# Designing a minibinder for a SprT-like protein

How can a small protein cover a patch of hydrophobic helix, pair with exposed backbone edges and accommodate the charges around them? That is the problem posed by this site on a SprT-like domain-containing protein from Bryobacterales. Every structure here is computed, and every verdict on binding is drawn from those models rather than from measurement.

Target sequence: MRAYRGRLHSGEGPGEQVHAASFLRKRELVLDTSLKHDSIELARILTHEIFHFVWWRLGNRTRLEWQALIEEEFARGAMGELGWSAEARKKCLSVEDRHDRTRIWRDYICESFCDTAAWIYSGVSEHEEFTLKPRFRTIRRDWFDQLTRHHGGALRI

Starting binder, 64 residues: MRRRREIVPFAIDDDGALYVYFEDDDGTLRARSFALDSDDRYWPVLISSDDDDDDELFLVLEER

Structure prediction before any mutation:
């Protein structure tokens, strides 16, 4: 399954606007031009989309390690996320999605990775969409620090 | 290992084109986007202009 944040439409009406999309096989990402006037959102959204490329290049073991981190958050009753993309999907998960690790679950796992990376690497320290409690943020940041250290400070895209 | 900034590096030039910076095996490459006509809604950003499988690109991140 290719990572895709949203859809791109010409002439789309209110409430269906997408800000960006990644096209992994084409090696291209596409941004809403309105972002050039909103540097905070540009930094966050650009970072989120770039990390879809990182996620695509990770080995399955690493992806499963991230999934395990998120599963532990659920076991501890963690609420909130580090971006709208992940939070919206988290709220729509059924018990079956979590238990059976459906496509909906896997999409959420990918978006949680990308939103977390945007929190860490966009240079934006505060945002209304950062709703995850600080102790869980620390655990996620430590995971990313270990990931980048394992790869010598550079992640393949 | 070198310390780098903790921020994904990008820039917008005077013509409104967005650039995102990555390194290949030899050094820094520039990913580039093109400024669109005023009627376009979306800004394409090419991560690589080639589909050569030998090209490896890396996002370089700082350690804390």
């Amino acid at each position: 399954m290719r990572a895709y944040r949203g859809r791109l439409h010409s002439g789309e009406g209110p409430g269906e606007q997408v800000h960006a999309a990644s096209f992994l096989r084409k090696r291209e990402l596409v941004l809403d031009t309105s972002l050039k006037h909103d540097s905070i959102e540009l930094a966050r959204i650009l970072t989120h989309e770039i990390f879809h490329f990182v996620w695509w290049r990770l080995g399955n073991r690493t992806r499963l390690e991230w999934q395990a981190l998120i599963e532990e958050e659920f076991a501890r009753g963690a609420m909130g996320e580090l971006g709208w993309s992940a939070e919206a999907r988290k709220k729509c998960l059924s018990v079956e999605d979590r238990h059976d690790r459906t496509r909906i679950w896997r999409d959420y796992i990918c978006e949680s990775f990308c939103d977390t990376a945007a929190w860490i690497y966009s240079g934006v320290s505060e945002h209304e969409e950062f709703t995850l409690k600080p102790r869980f943020r620390t655990i996620r940041r430590d995971w990313f620090d270990q990931l980048t250290r394992h790869h010598g400070g550079a992640l393949r895209i | 290992m070198r310390r780098r900034r903790e921020i994904v590096p990008f820039a917008i030039d005077d013509d409104g084109a967005l650039y995102v910076y990555f390194e290949d095996d030899d050094g820094t490459l520039r990913a580039r986007s093109f400024a669109l006509d005023s009627d376009d809604r979306y800004w394409p950003v090419l991560i690589s202009s080639d589909d050569d499988d030998d090209d490896e690109l890396f996002l370089v991140l700082e350690e804390r």

The binder's fourth strand pairs with the target's backbone at L29 and L31, and its fifth pairs at L155. Binder F10, V20 and F22 rest against the target helix carrying L42, L46 and I50. Mutations are always in the binder, and each mutant is compared with the parent, the best design so far.

## The fifth strand and its surroundings

E56 lies in a loop against target R156. What does E56F do? Predicted binding is weaker. The binder sits differently, and the new ring only grazes target R27. The shift makes it hard to pin the loss on any one contact.

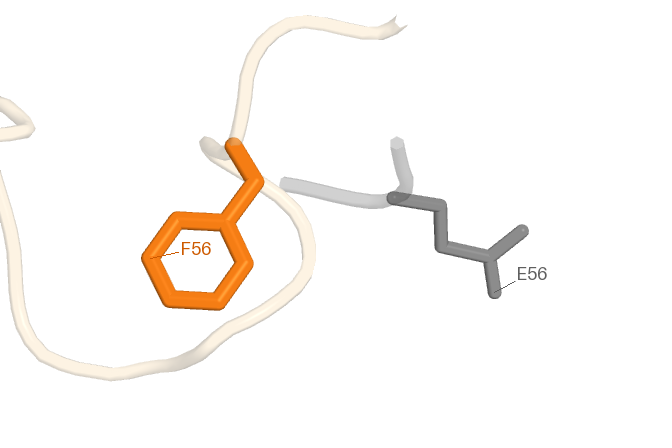
E56F, with the old binder overlaid on the new placement and no target residue near enough to draw; close-ups show old side chains in gray, new ones in orange and target residues in blue. Each close-up shows one of several predicted models, with close polar atoms joined by dashes; the text follows the consensus of the predictions, so the two can differ.

L59, in the fifth strand, touches target F51 and shares a backbone hydrogen bond with target L155. How does L59A compare? It is inferior by the score. The backbone bond survives, but the F51 contact goes, probably because a methyl group cannot reach that far. Binder I7 picks up F51, while V8 loses its backbone bond to target Y121.

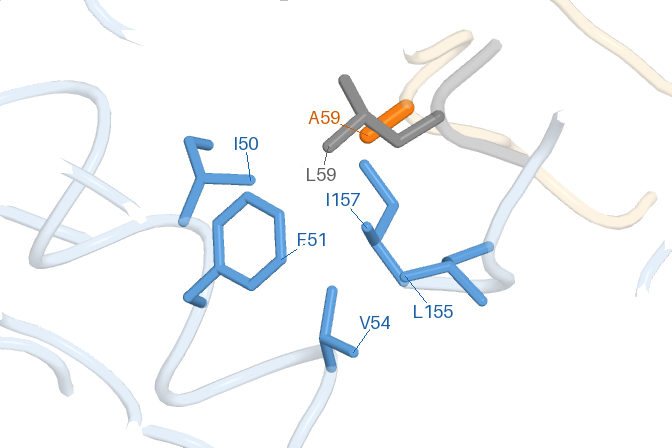
L59A among target I50, F51, V54, L155 and I157.

F10, in the first strand, covers target L42, A43 and L46, and loop residue L57 contacts target I157. What happens when F10E and L57Y join L59D, beside target F51? Predicted binding is far weaker, and the binder cannot be placed reliably. Putting carboxylates on hydrophobic surfaces is a plausible cause, though the mutations cannot be separated.

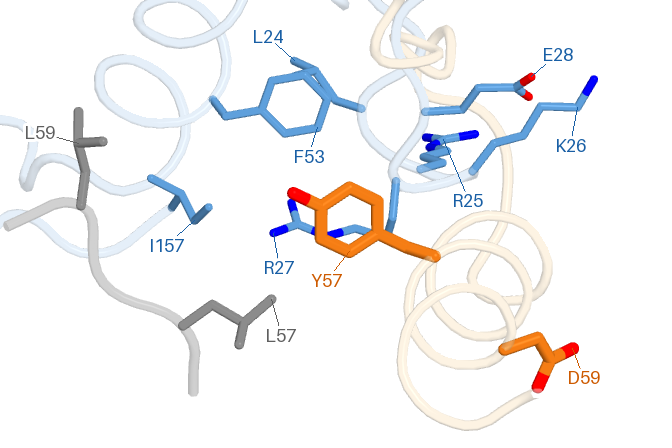
L57Y and L59D overlaid on the parent's placement, near target R27, F53 and I157.

L57 meets target I157 through both side chain and backbone. Does the isomer swap L57I matter? It does: predicted binding weakens. Isoleucine touches target R27, F53 and I157, but the backbone hydrogen bond is gone and the binder lies differently. Branching close to the backbone may interfere with pairing here.

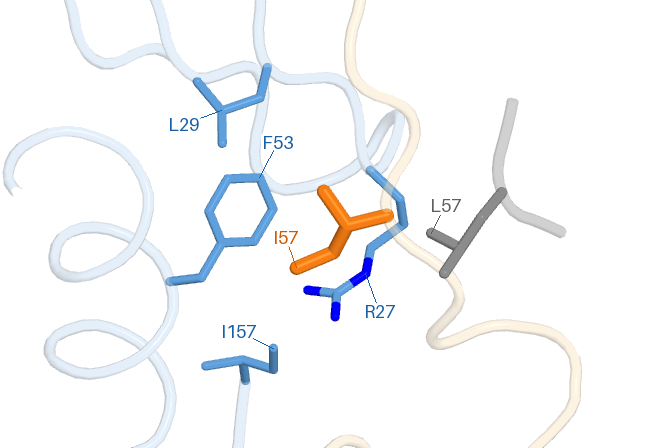
L57I with target R27, L29, F53 and I157, the old binder overlaid on the new placement.

R64, the binder's last residue, has no lasting contact with the target. What comes of R64P? The mutant is inferior by the score. Proline finds no steady partner either, so the contacts leave this result unexplained.

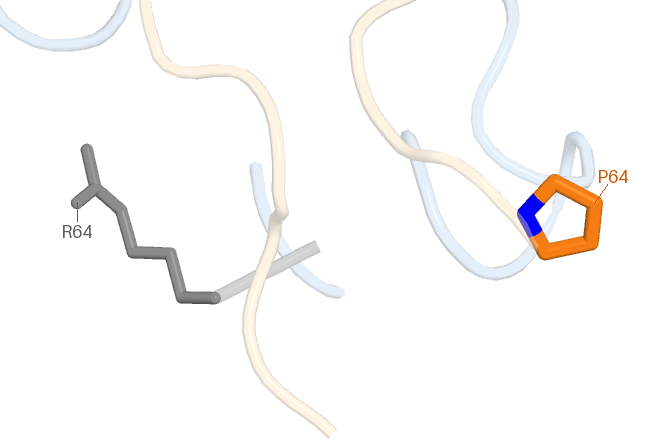
R64P, with the old binder overlaid on the new placement and no target residue in range.

## The fourth strand and the helical face

P44, in the fourth strand, only brushes target E28, L29 and V30. How does P44R fare? Predicted binding is much stronger, and this mutant becomes the parent. Arginine forms a salt bridge with E28 and lies against V30. Elsewhere, binder R5 pairs with target D145, L61 reaches target F51, and E62 hydrogen-bonds to target T148. The gain probably reflects both charge matching and the removal of proline, which fits poorly in a strand.

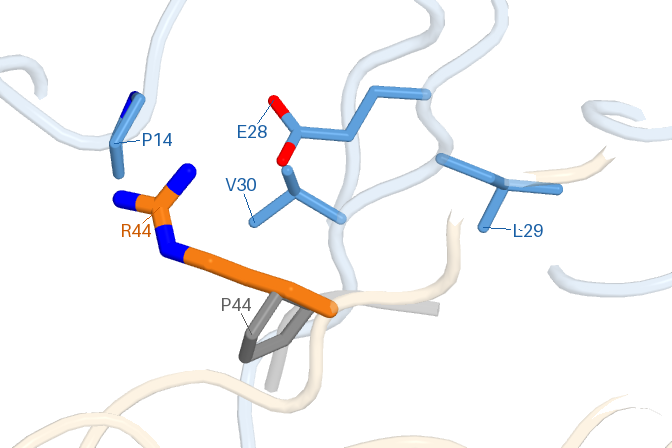
P44R beside target P14, E28, L29 and V30.

L18, in the second strand, rests on target L42 in this parent. What is the effect of L18Y? Predicted binding falls sharply. Tyrosine still touches L42, but binder R5 loses its salt bridge and V8 loses its contacts with target T47 and Y121. The larger ring may disturb how the binder's sheet settles on the helix.

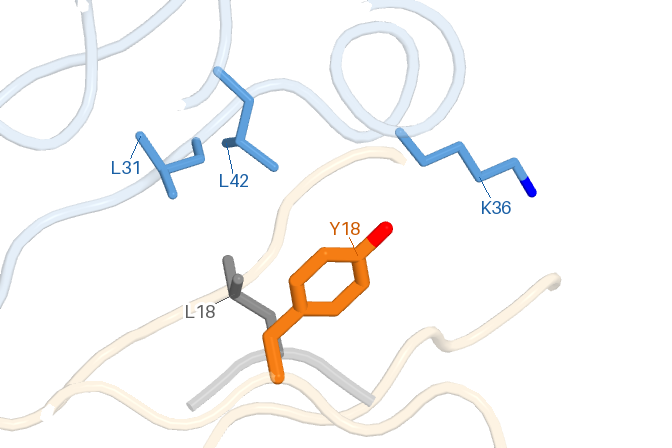
L18Y near target L31, K36 and L42.

F22, also in the second strand, spans target I50 and I157. Where does F22I stand? It is inferior by the score. Isoleucine keeps I157 but loses I50, suggesting that it is too short to bridge them. A new hydrogen bond between binder I47 and target R27 does not make up the difference.

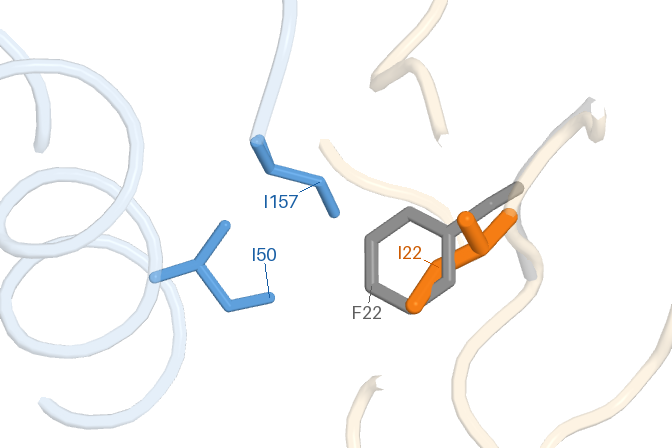
F22I with target I50 and I157.

## The tail and the wider interface

F10 covers target L42, A43 and L46; E56 now forms a salt bridge with target R156; and loop residue L61 nestles among target F51, Y121, T148 and L155. What follows from F10M, E56I and L61I together? Predicted binding is much weaker, with no dependable model of the complex. Reshaping two hydrophobic contacts while removing a charge pair may be too much, but no single culprit can be named.

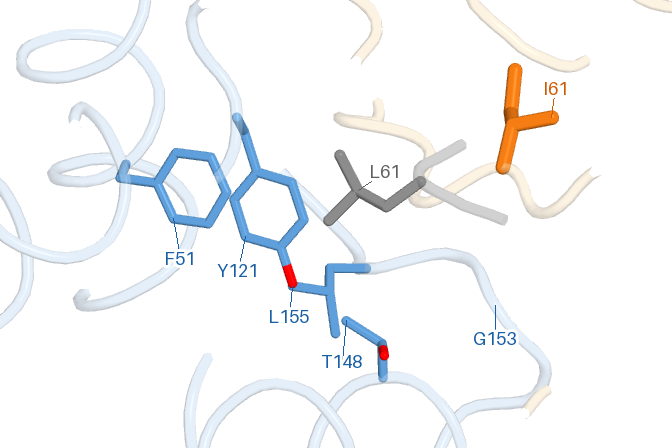
L61I overlaid on the parent's placement, among target F51, Y121, T148, G153 and L155.

In this parent, R64 just skims target G152 and A154. What about R64L? The mutant is far inferior by the score. Leucine makes no stable contact, binder R5 and E62 lose their bonds to target D145 and T148, and L18 leaves target L42. As with proline, local contacts do not explain the effect.

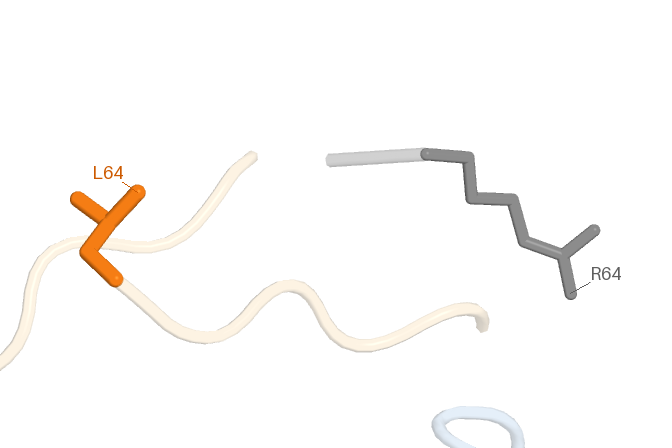
R64L, with the old binder overlaid on the new placement and no target residue close enough to show.

L18 touches target L42, L57 holds target I157, and tail residue E62 hydrogen-bonds to target T148 and G153. How do L18M, L57A and E62I perform together? Predicted binding weakens greatly. Methionine adds contacts with target L31 and L46, and alanine retains I157, but isoleucine has no steady partner and binder L61 leaves target F51. A loosened tail is a reasonable, unproven explanation.

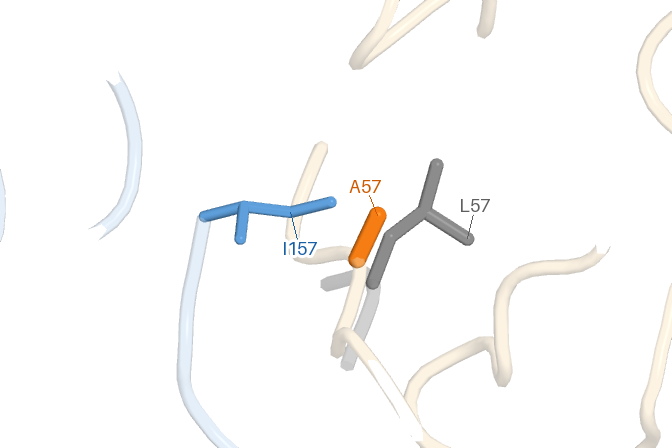
L57A beside target I157.

Loop residue D40 hydrogen-bonds to target T33, L61 fills the hollow by target F51, and E62 bonds to target T148 and G153. What results from D40P, L61V and E62N? The combination is far inferior by the score. Proline preserves the T33 bond, but valine misses F51 and asparagine merely rests on G153. The shorter tail side chains may be responsible, though other contacts also go, including binder R5's salt bridge.

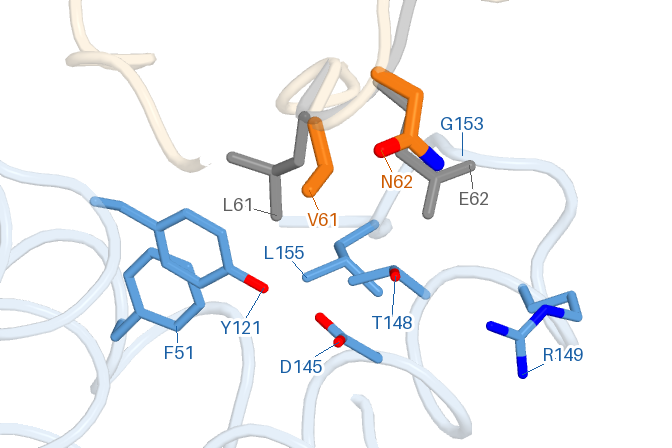
L61V and N62 from the E62N mutation, near target F51, Y121, T148, G153 and L155.

Loop residue E6 grazes target Y121, F22 spans target I50 and I157, and fifth-strand F58 lies on target L155 and R156. What do E6L, F22W and F58Y bring? Predicted binding is far weaker. Tyrosine adds target A154, but neither leucine nor tryptophan holds a steady contact. Taken with F22I, this suggests that position 22 needs a particular shape, although tryptophan's effect is not isolated.

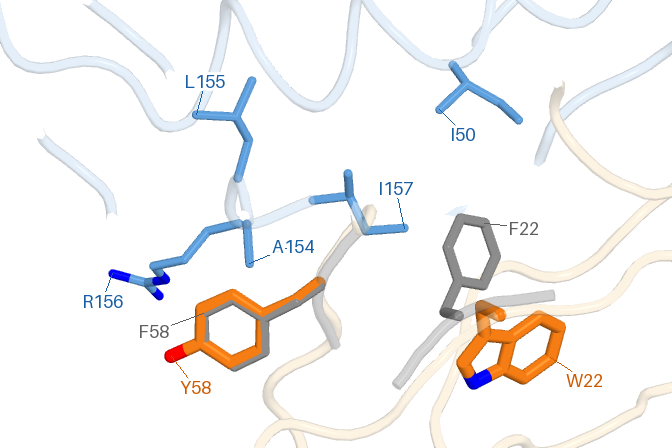
F58Y and F22W with target I50, A154, L155, R156 and I157.

L59 now touches target I50 as well as F51. How does L59F change matters? It is inferior by the score, by a wide margin. The ring keeps F51 and the backbone bond but trades I50 for target Y121. Binder L61 loses F51, and the R5 and E62 bonds to target D145 and T148 disappear. Phenylalanine seems to crowd a space that alanine underfills.

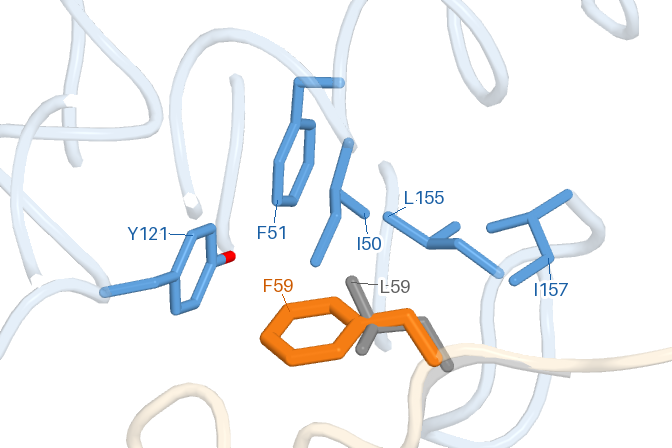
L59F among target I50, F51, Y121, L155 and I157.

## The strand edges and adjoining loops

L18 touches target L42, fourth-strand W43 lies across target L31, T33 and K36, and F58 covers target L155 and R156. What is the outcome of L18Y, W43Y and F58W? Predicted binding drops steeply, and no convincing arrangement emerges. L18Y is costly alone and could account for this, so little is learned about the other two.

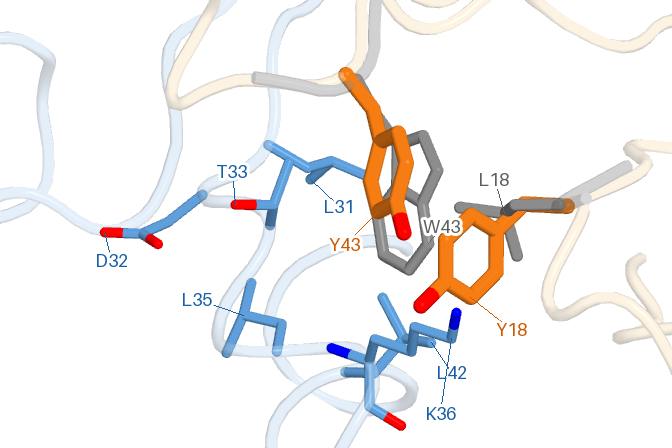
W43Y and L18Y near target L31, T33, K36 and L42.

Loop residue I7 touches target Y121 and S122, fourth-strand V45 rests on and pairs with target L29, and E56 bridges to target R156. How does a mutant with I7A, V45A and E56Y compare? Predicted binding is stronger, and all three mutations pass into the new parent. A7 takes over from V8 in bonding to the Y121 backbone, A45 keeps only its backbone bond, and Y56 lies against R156. Binder R5 loses its salt bridge, while R3 settles on target I120 and Y121, despite the nearby positive charge of target R141.

A smaller residue 7 may let the binder's N-terminus fit better, but no mutation can be credited alone. E56F loses ground in the starting design, so aromatic rings at 56 are not a general recipe.

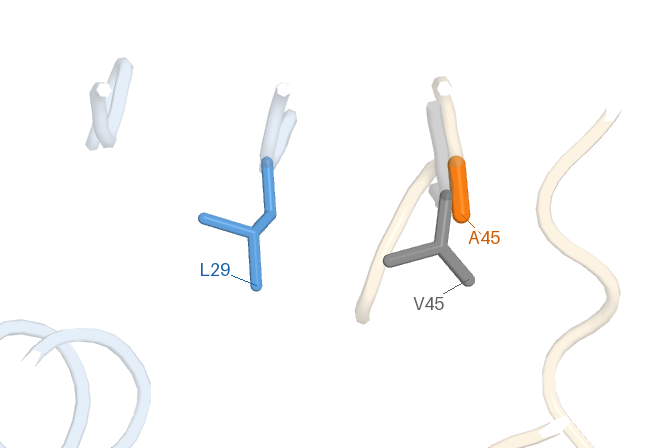
V45A beside target L29.

D40 makes a hydrogen bond involving the backbone with target T33. What does D40G change? Predicted binding is about the same, so the parent stays. Glycine keeps the bond, which evidently needs no aspartate side chain. Binder R4 replaces R3 against target I120 and Y121, hinting at a mobile N-terminus.

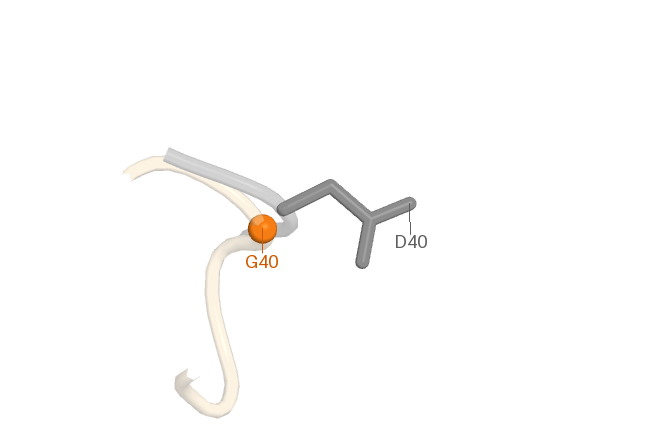
D40G, with no target residue near enough to be drawn.

## What the target asks of a binder

The best design carries I7A, P44R, V45A and E56Y, and its predicted binding is far stronger than that of the start.

Final sequence: MRRRREAVPFAIDDDGALYVYFEDDDGTLRARSFALDSDDRYWRALISSDDDDDDYLFLVLEER

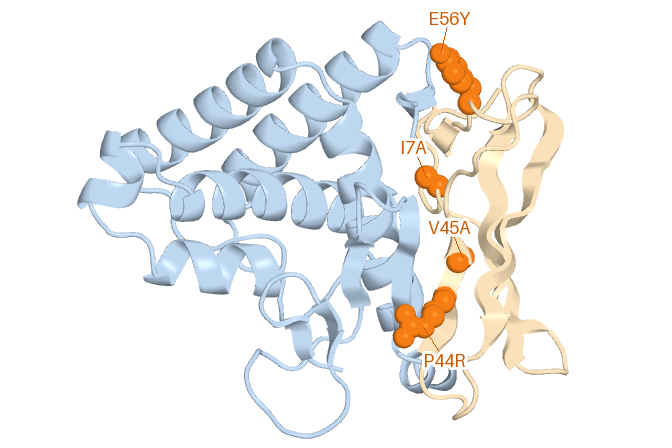
The whole final complex, with the target in pale blue, the binder in pale orange and side chains that differ from the start as orange spheres.

The predictions favor backbone pairing along both target edges: binder residues 41 to 47 with the stretch from R27 to T33, and 57 to 62 with G153 to I157. Arginine is preferred to proline at binder position 44, although in the final model it rests on target V30 without the E28 salt bridge. Alanine is acceptable at 7 and 45 when combined with Y56.

Between the edges, the models favor closely fitted hydrophobic side chains: phenylalanine at 22 across target I50 and I157, leucine at 59 by target F51, and leucine at 18 and 57. Binder F10, W43, F58, L61 and E62 also carry contacts and are sensible to keep, though they are only altered in combinations. The things to avoid are shrinking or enlarging 22 and 59, tyrosine at 18, isoleucine at 57 and, probably, acids facing the hydrophobic helices. Even R64 is best retained by the score, so a residue with few contacts is not necessarily free to change.